# Designing a nanobody against a YHS domain protein

The starting design is a 120-residue nanobody, modelled against a YHS domain protein from Pirellulaceae, with all three CDR loops and part of its framework touching the target.

Target sequence: MFISRSFWFGACLLSLFAIASSGFAETPVEDAVESPSAADQIKGDWVQYRDTANGRYMMIKQHLGDRTILTTYDPNKVAIYSHQSDYVVDDAGDIPVFRYKNKVVRIGPNAGAEDAREHAYHFRVVDDKFYELHGMLPDAEHPPRMTVWERLKVHPIENPAESLQRGK

Starting nanobody: QVQLQESGGGLVQPGGSLRLSCAASGSISSLNVMGWYRQDPGKGRELVALIYSDGSTFYAGSVKGRFTISRDNAKNTVYLEMSSLKPEDTAVYYCNALRITEGSLLLEFWGQGTQVTVSS

The two are predicted to dock like this:
Amino acid sequence: MFISRSFWFGACLLSLFAIASSGFAETPVEDAVESPSAADQIKGDWVQYRDTANGRYMMIKQHLGDRTILTTYDPNKVAIYSHQSDYVVDDAGDIPVFRYKNKVVRIGPNAGAEDAREHAYHFRVVDDKFYELHGMLPDAEHPPRMTVWERLKVHPIENPAESLQRGK
Amino acid sequence: QVQLQESGGGLVQPGGSLRLSCAASGSISSLNVMGWYRQDPGKGRELVALIYSDGSTFYAGSVKGRFTISRDNAKNTVYLEMSSLKPEDTAVYYCNALRITEGSLLLEFWGQGTQVTVSS
């Protein structure tokens, strides 16, 4: 009787423990949120638009696991500039860092140009937006600047990444 | 900064020909796109022709087959050769250039324009 009542308070605790350890603890709670890594969050295609007197230019950034590709299209959907780089995501700090190096220009007047230097910026992905925050690292030479990309679910240009990869 | 200056405009009869030139103050070999636009009084500016850094071209449908864009990097000059000219081609013609910097910034350059008049 006394142990039952104490165990009734402990039964709330044991009840929680029993639920956690029993067959109906197949943990739908563990299915509630799987937090994707910062590297997973930036995967895929991202877009910016620039409106000019000549029409709308489209800039597409692609993250392909270990390669990033940036392509600028004119209003006629002609690629007028592209480069690609190696990248890694440094997620050790409070705010993720995008590090890239070995840039190669694929399209444009300087096609074939290379830059082996490493560059980096802070970033976050929130609600299908990719925020780049430049100028916050200790070696920055300019004021902080932010740019924002929107997630692109369907690439509007046929075979863009494969075409660029084969263009070398 | 690149400065652009057009020349070669004038008065011509229907069916005639003109060659427009666009001289740049610096090298055009670093420009991603160059081209020609035209504007009637009171109307918007319309694309005429483009030449890309790889030498490929684009033409507005209204001029295709009659106009030819070309460039000479050694002379830092872009040309528009116009043939079979029509009264509808009467406009101010502007040279345009676009450069994309390493920071992906779009820089646009415009000339002051040259008048082309096609009339009998």

Numbering runs sequentially along each chain and follows no antibody scheme. CDR1 and CDR2 meet the target around its Asp74, Ile80 and Pro109. CDR3 lies across the target's strand residues Arg50, Tyr57, Ile80, Tyr81 and Lys103, while the framework rests against the target's loop residue Asn54.

All structures and binding outcomes here are computed, and none is measured. In each round, a script makes substitutions in the running best, initially the starting design, and the variant is compared with it.

## Round 1

Q: Binder Tyr52, in CDR2, hydrogen-bonds to target Asp74 and nestles against Asp74, Val78 and Ile80. Binder Ser104, in CDR3, grazes target Arg50, Met59, Leu70 and His83. What happens with phenylalanine in place of Tyr52 and alanine in place of Ser104?

A: Predicted affinity falls sharply. The nanobody changes pose, bringing Phe52 to target Arg124, Val126 and Tyr131, and Ala104 to target Gln48, Val148, Trp149 and Glu150. Phenylalanine lacks tyrosine's hydroxyl, so losing the bond to Asp74 may release the original pose.

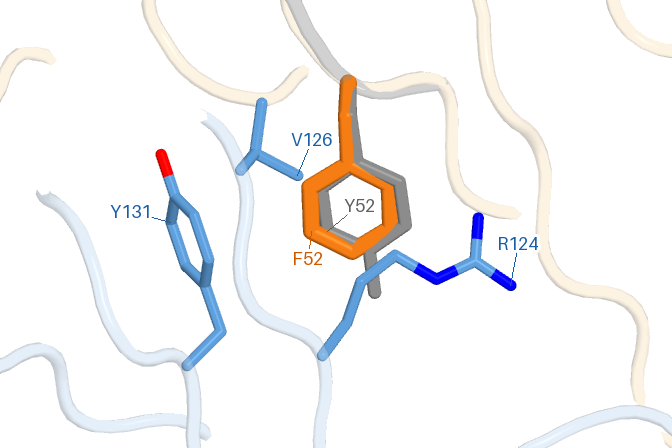
Phenylalanine in place of Tyr52 near target Arg124, Val126 and Tyr131, with the old binder overlaid on the new pose (old side chain gray, new orange, target blue). Here and below, any dashes link polar atoms that lie close in one sampled model; some don't hold up in repeat predictions, and the text doesn't count them.

## Round 2

Q: Binder Leu31, in CDR1, only brushes target Pro109. What about isoleucine in place of Leu31, with phenylalanine in place of Tyr52, the partner of target Asp74?

A: The pair is predicted to diminish binding greatly. Ile31 has no lasting contact, and Phe52 moves to target Arg124, Tyr131 and Leu133. A similar displacement with a different companion substitution points toward position 52.

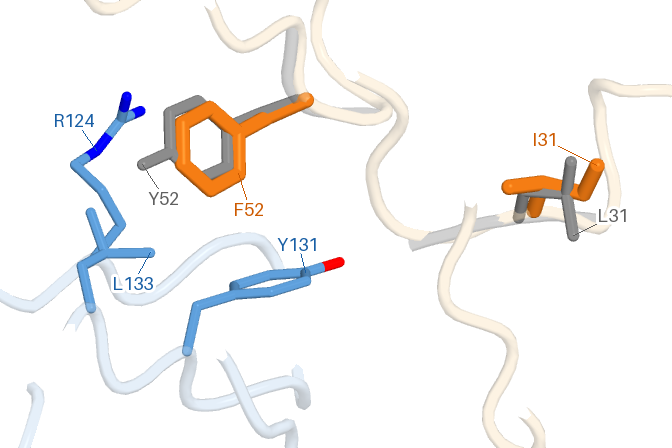
Phenylalanine in place of Tyr52 and isoleucine in place of Leu31, with target Arg124, Tyr131 and Leu133, the old binder overlaid on the new pose.

## Round 3

Q: Binder Ser29 (CDR1) grazes target Pro109, Tyr52 bonds to target Asp74, and Asn96 (CDR3) skims target Asn54. What follows from phenylalanine in place of Ser29, asparagine in place of Tyr52 and threonine in place of Asn96?

A: The variant is less likely to bind, by the model. In an altered pose, Asn52 meets target Pro109, while Phe29 and Thr96 find no consistent partner. Asparagine can hydrogen-bond but probably lacks tyrosine's reach and broad packing surface.

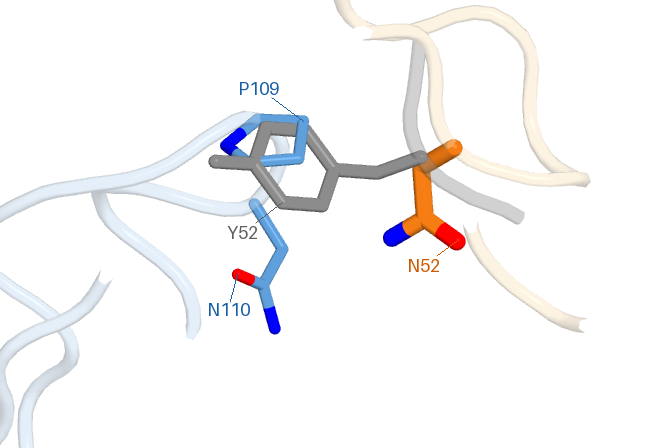
Asparagine in place of Tyr52 near target Pro109 and Asn110, the old binder overlaid on the new pose.

## Round 4

Q: Binder Tyr52 holds target Asp74, and Ser104 lies loosely near target Arg50. How does the design fare with phenylalanine in place of Tyr52 and arginine in place of Ser104?

A: This is predicted to destabilize the complex severely. The nanobody relocates, with Phe52 against target Arg124 and Tyr131. Arg104 touches target Tyr49 and forms a salt bridge with Glu150, which apparently cannot make up for the original site.

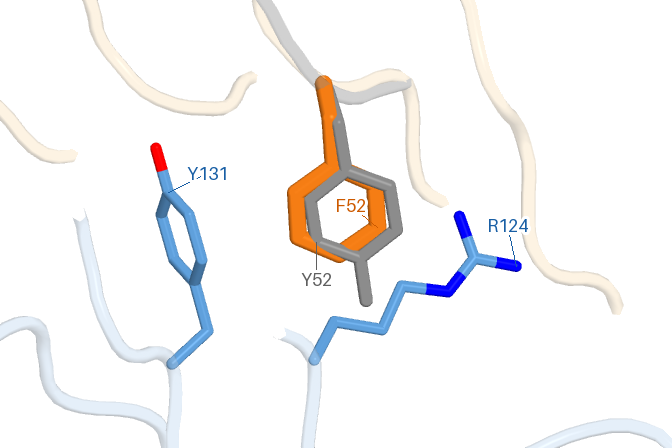
Phenylalanine in place of Tyr52 near target Arg124 and Tyr131, the old binder overlaid on the new pose.

## Round 5

Q: Binder Leu105, in CDR3, has no regular target partner. What happens with glycine in place of Leu105 and phenylalanine in place of Tyr52, which bonds to target Asp74?

A: Predicted affinity falls. Gly105 makes no lasting contact either, and Phe52 again shifts to target Arg124, Val126 and Tyr131. The missing hydroxyl is the common thread, although this substitution never appears alone.

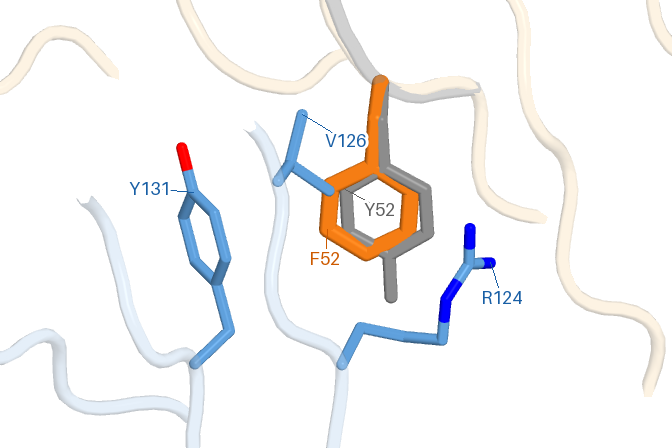
Phenylalanine in place of Tyr52 near target Arg124, Val126 and Tyr131, the old binder overlaid on the new pose.

## Round 6

Q: Binder Ser53 (CDR2) rests on target Gly108 and Pro109, and Leu98 (CDR3) on target Tyr57. What comes of arginine in place of Ser53 and serine in place of Leu98?

A: By the model, the variant is far less likely to bind, and it cannot be placed reliably. Arginine may crowd the target loop, or serine may leave Tyr57 without a hydrophobic partner.

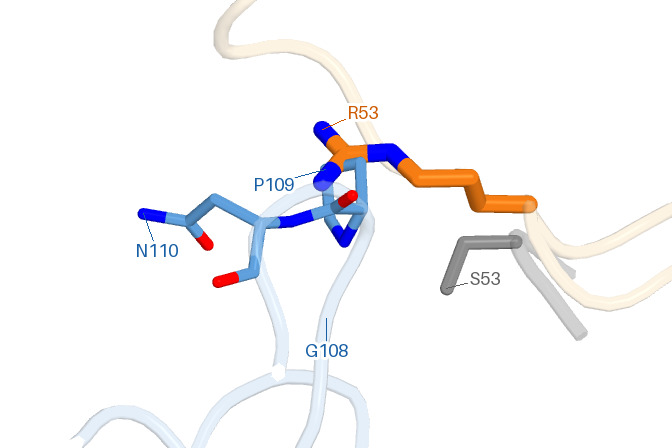
Arginine in place of Ser53 beside target Gly108, Pro109 and Asn110, the variant overlaid on the earlier pose.

## Round 7

Q: Binder Asn32 (CDR1) hydrogen-bonds to the backbone of target Ile80 and touches Pro109. Binder Ile100 (CDR3) sits against target Ile80 and Tyr81. What about arginine in place of Asn32 and leucine in place of Ile100?

A: Predicted affinity drops steeply, and no dependable pose emerges. Both substitutions reshape the surface facing Ile80. Arginine may be too long to keep the backbone bond, but leucine's different branching could also matter.

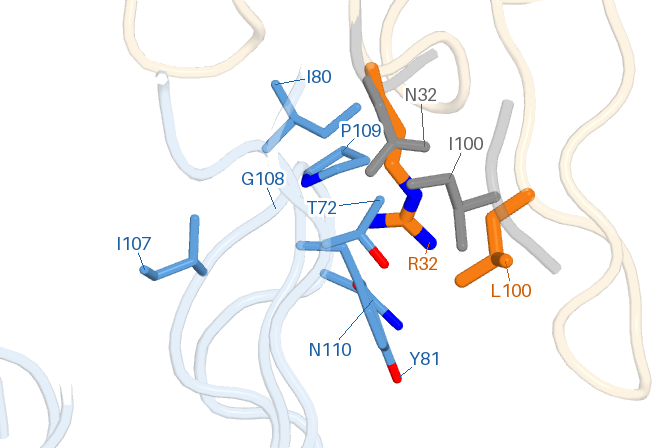
Leucine in place of Ile100 and arginine in place of Asn32 near target Thr72, Ile80, Tyr81 and Pro109, the variant overlaid on the earlier pose.

## Round 8

Q: Binder Tyr52 bonds to target Asp74, Asn96 skims target Asn54, and Leu106 (CDR3) lies against target Arg50 and Tyr57. What follows from tryptophan in place of Tyr52, aspartate in place of Asn96 and tyrosine in place of Leu106?

A: The set is predicted to diminish binding strongly. The pose changes, taking Trp52 to target Arg124, Val126, Tyr131 and Leu133. Asp96 has no stable partner, and Tyr106 only grazes target Val148. An aromatic ring at 52 seems insufficient for the original site.

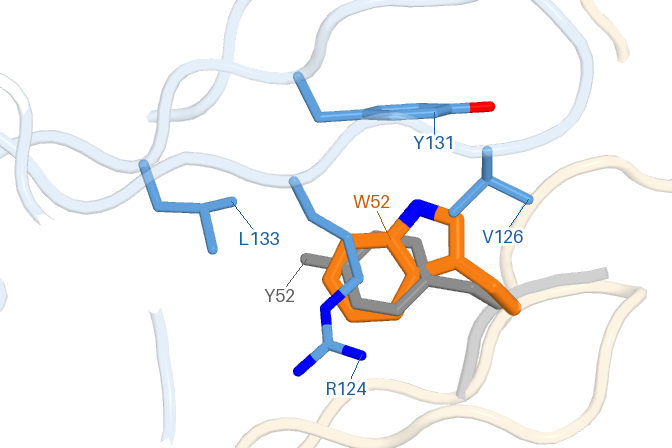
Tryptophan in place of Tyr52 near target Arg124, Val126, Tyr131 and Leu133, the old binder overlaid on the new pose.

## Round 9

Q: Binder Leu98 contacts target Tyr57, and Ile100 contacts target Ile80 and Tyr81. What happens with isoleucine in place of Leu98 and valine in place of Ile100?

A: The pair is predicted to boost binding, and both substitutions enter the running best. Ile98 keeps Tyr57, and Val100 keeps its partners and also touches target Thr72. Binder Asn32 gains packing against Ile80, though binder Glu108 loses its hydrogen bond to target Asn54. Compact, beta-branched side chains may seat CDR3 more snugly on these strands.

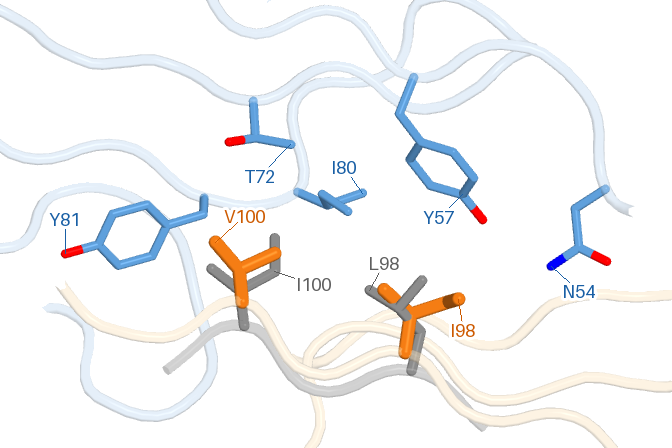
Valine in place of Ile100 and isoleucine in place of Leu98, with target Asn54, Tyr57, Thr72, Ile80 and Tyr81.

## Round 10

Q: Binder Leu50 (CDR2) brushes target Asp74 and Asn76, while Ile98 and Leu106 lean on target Tyr57. What about tyrosine in place of both Leu50 and Ile98, with phenylalanine in place of Leu106?

A: The model predicts a large destabilization of the complex. Tyr50 hydrogen-bonds to target Tyr57, Tyr98 touches that ring and bonds to target Asn54, and Phe106 meets target Arg50, Thr52 and Tyr57. Binder Val33, however, loses target Ile80. The bulky rings may wedge the surfaces apart despite their new contacts.

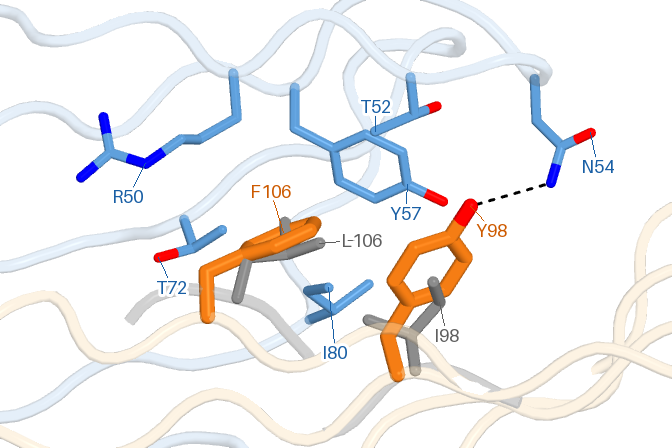
Phenylalanine in place of Leu106 and tyrosine in place of Ile98, with target Arg50, Thr52, Asn54 and Tyr57.

## Round 11

Q: Binder Asn96 now hydrogen-bonds to target Asn54, Leu105 has no regular partner, and Leu106 touches target Tyr57. What comes of serine in place of Asn96, aspartate in place of Leu105 and isoleucine in place of Leu106?

A: Predicted affinity rises, and all three join the running best. Ser96 keeps the Asn54 bond, Asp105 forms a salt bridge with target Arg50, and Ile106 covers Arg50 and Tyr57. Binder Glu108 trades packing against target Thr52 for Ala53 and gains bonds to the backbone of target Ala53 and Asn54. Pairing an idle position with a positive charge plausibly helps, though the credit cannot be divided.

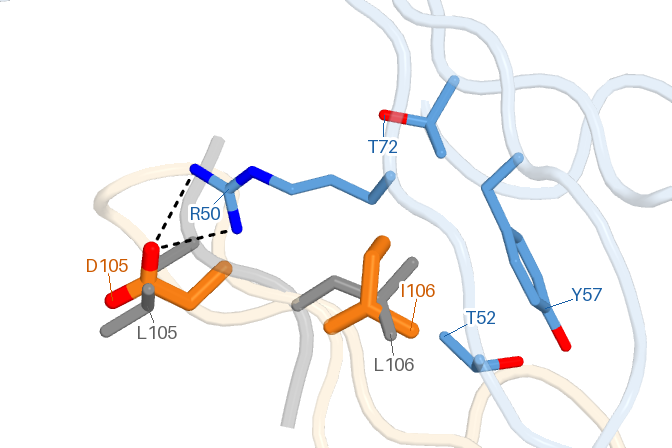
Isoleucine in place of Leu106 and aspartate in place of Leu105, with target Arg50, Thr52, Tyr57 and Thr72.

## Round 12

Q: Binder Leu31 grazes target Pro109, and Thr57 (CDR2) skims target Gln165, Arg166 and Gly167. What happens with phenylalanine in place of Leu31 and leucine in place of Thr57?

A: Predicted affinity is about the same, so the running best stands. Phe31 still only grazes Pro109, Leu57 has no lasting contact, and binder Phe58 loses target Asn76. These positions appear peripheral.

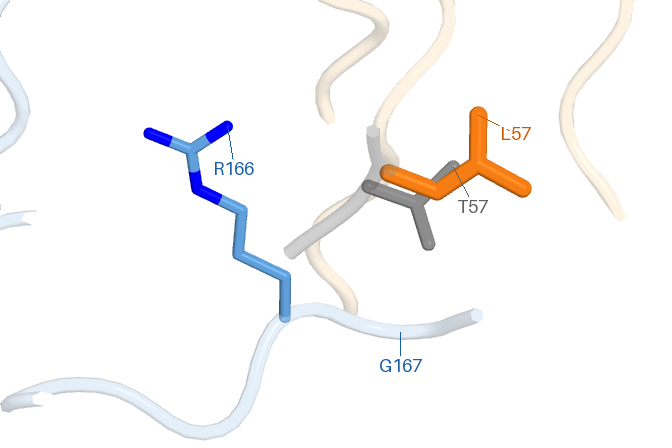
Leucine in place of Thr57 near target Arg166 and Gly167.

## Round 13

Q: Binder Leu50 brushes target Asp74 and Asn76, Tyr52 bonds to Asp74, and Ser53 touches target Pro109. What follows from tyrosine in place of Leu50, aspartate in place of Tyr52 and valine in place of Ser53?

A: The variant is much less likely to bind, by the model. Tyr50 reaches target Leu164 and Val53 keeps Pro109, but Asp52 holds nothing. Binder Asn32 loses packing against target Ile80, and Ser96 its bond to target Asn54. Aspartate probably repels Asp74 and leaves the hydrophobic patch uncovered.

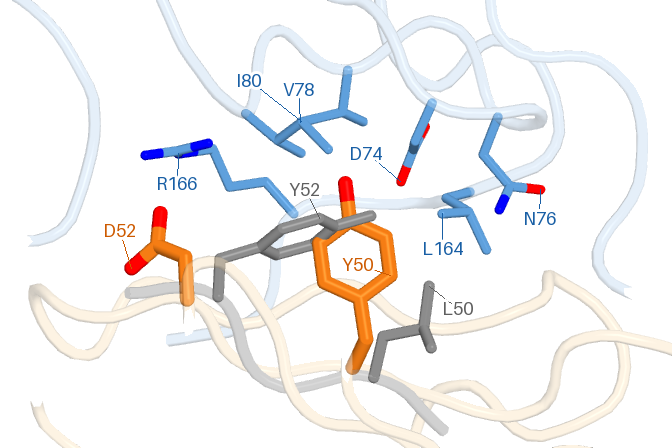
Aspartate in place of Tyr52 and tyrosine in place of Leu50, with target Asp74, Asn76, Val78, Ile80 and Leu164.

## Round 14

Q: Binder Ser29 and Leu31 skim target Pro109, and Phe58 (CDR2) rests on target Asn76. What about leucine in place of Ser29, isoleucine in place of Leu31 and glutamine in place of Phe58?

A: Predicted binding is essentially unchanged, and nothing is carried forward. Leu29 and Ile31 remain marginal, Gln58 only brushes target Asn76 and Val78, and binder Ser96 loses its bond to target Asn54. The ring at 58 seems dispensable.

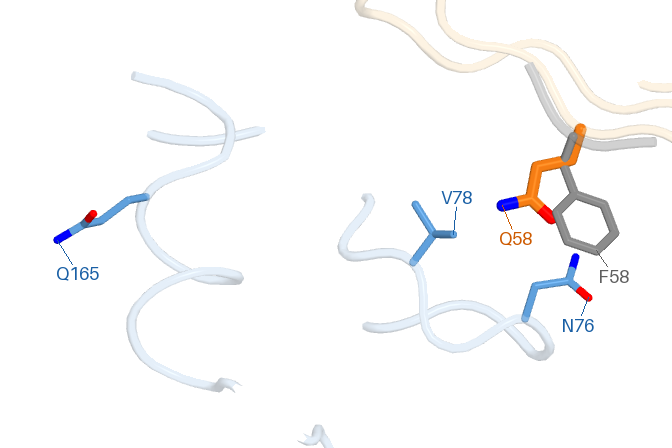
Glutamine in place of Phe58 near target Asn76, Val78 and Gln165.

## Round 15

Q: Binder Ser29 grazes target Pro109, and Ser104 grazes target Met59 and Leu70. What comes of phenylalanine in place of Ser29 and methionine in place of Ser104?

A: The complex is predicted to be about as stable as before, and the running best stays. Phe29 finds no partner, but binder Ser30 gains target Pro109, and Met104 settles against target Met59, Leu70 and Tyr81. The contacts do not explain why this hydrophobic match brings no gain.

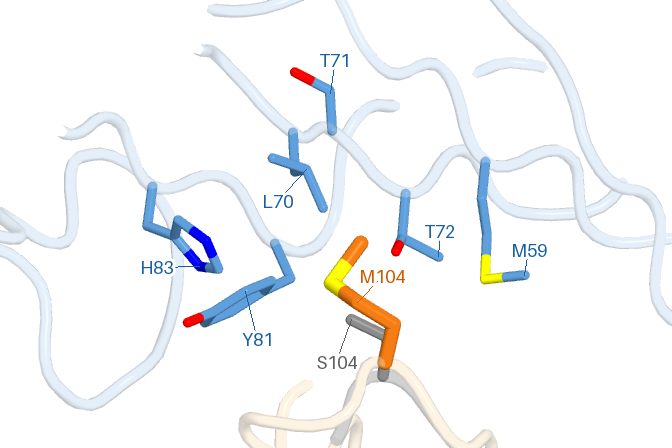
Methionine in place of Ser104 among target Met59, Leu70, Tyr81 and His83.

## Round 16

Q: Binder Asn32 bonds to the backbone of target Ile80, Tyr52 bonds to target Asp74, and Ser104 skims target Met59 and Leu70. What happens with valine in place of Asn32, methionine in place of Tyr52 and glutamine in place of Ser104?

A: Predicted affinity falls a long way. Val32 contacts target Ile80, Tyr81 and Pro109, Met52 keeps target Val78 and Ile80, and Gln104 hydrogen-bonds to target Gln48. The bonds to Asp74 and the Ile80 backbone vanish, and binder Tyr37 and Ser96 let go of target Asn54. Hydrophobic packing apparently cannot replace these polar anchors.

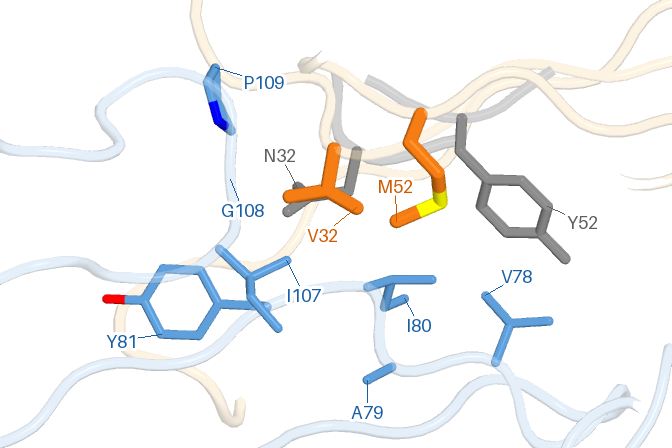
Methionine in place of Tyr52 and valine in place of Asn32, with target Val78, Ile80, Tyr81 and Pro109.

## Round 17

Q: Binder Ser29 brushes target Pro109, Val100 sits against target Ile80 and Tyr81, and Glu108 (CDR3) hydrogen-bonds to the target's Thr52–Asn54 loop. What about tyrosine in place of Ser29, asparagine in place of Val100 and leucine in place of Glu108?

A: The set is predicted to diminish binding. Tyr29 stays marginal, and Asn100 bonds to target Thr72 but abandons Ile80 and Tyr81. Leu108 touches target Ala53 and Asn54 without hydrogen bonds, and binder Tyr37 and Ser96 lose theirs to Asn54. Polarity is probably mismatched at 100, at 108 or at both.

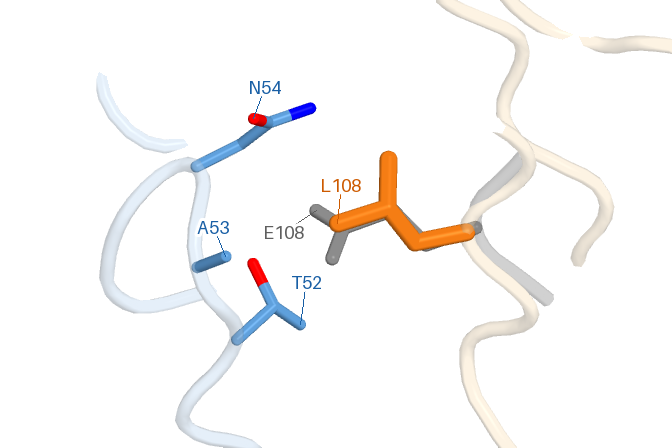
Leucine in place of Glu108 beside target Thr52, Ala53 and Asn54.

## Round 18

Q: Binder Ser29 grazes target Pro109, and Glu102 (CDR3) forms a salt bridge with target Lys103. What follows from lysine in place of Ser29 and glutamine in place of Glu102?

A: Predicted affinity holds roughly level, and neither substitution is kept. Lys29 only skims Pro109, and Gln102 only skims Lys103. The salt bridge seems to add little, perhaps because water competes for both charges.

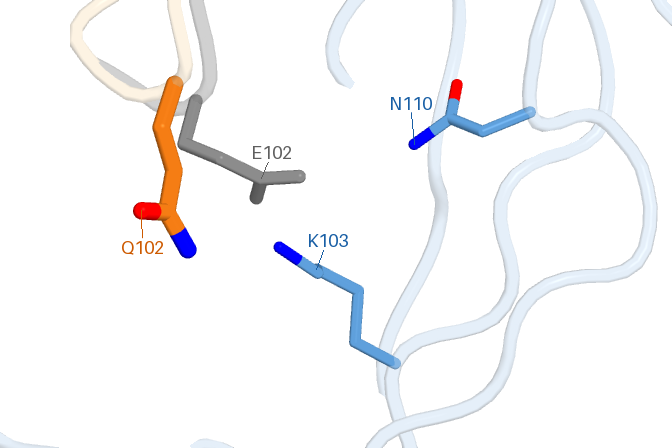
Glutamine in place of Glu102 near target Lys103 and Asn110.

## What this target wants from a binder

The overall best comes from round 11 and is predicted to bind far better than the start, with a confidently modelled interface. Its substitutions all lie in CDR3: Ser96, Ile98, Val100, Asp105 and Ile106.

Final nanobody: QVQLQESGGGLVQPGGSLRLSCAASGSISSLNVMGWYRQDPGKGRELVALIYSDGSTFYAGSVKGRFTISRDNAKNTVYLEMSSLKPEDTAVYYCSAIRVTEGSDILEFWGQGTQVTVSS

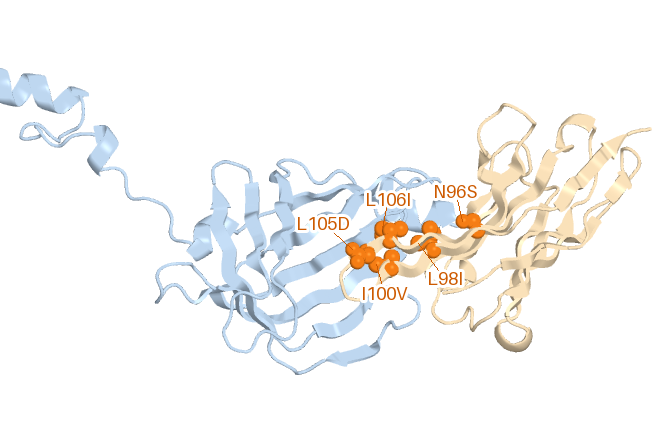
The final complex, with the target pale blue, the binder pale orange and side chains that differ from the start as orange spheres.

The predictions favor tyrosine at binder position 52, where the hydroxyl can bond to target Asp74 while the ring covers Val78 and Ile80. Every variant replacing it fares worse, though each carries other substitutions too. They also favor keeping binder Asn32 on the Ile80 backbone, with Val33 alongside.

In CDR3, they favor compact hydrophobic side chains: Ile98 and Ile106 against target Tyr57, and Val100 against target Ile80 and Tyr81. An acidic residue at binder 105 suits target Arg50. The target's Thr52–Asn54 loop appears to want hydrogen-bonding partners, supplied by binder Tyr37, Ser96 and Glu108, with Trp110 resting beside them. Binder positions 29, 31, 57, 58 and 102 look tolerant, as does methionine at 104.

The predictions argue against a negative charge facing target Asp74, arginine at binder 32 or 53, several bulky rings around target Tyr57, and trading polar anchors for hydrophobic contact.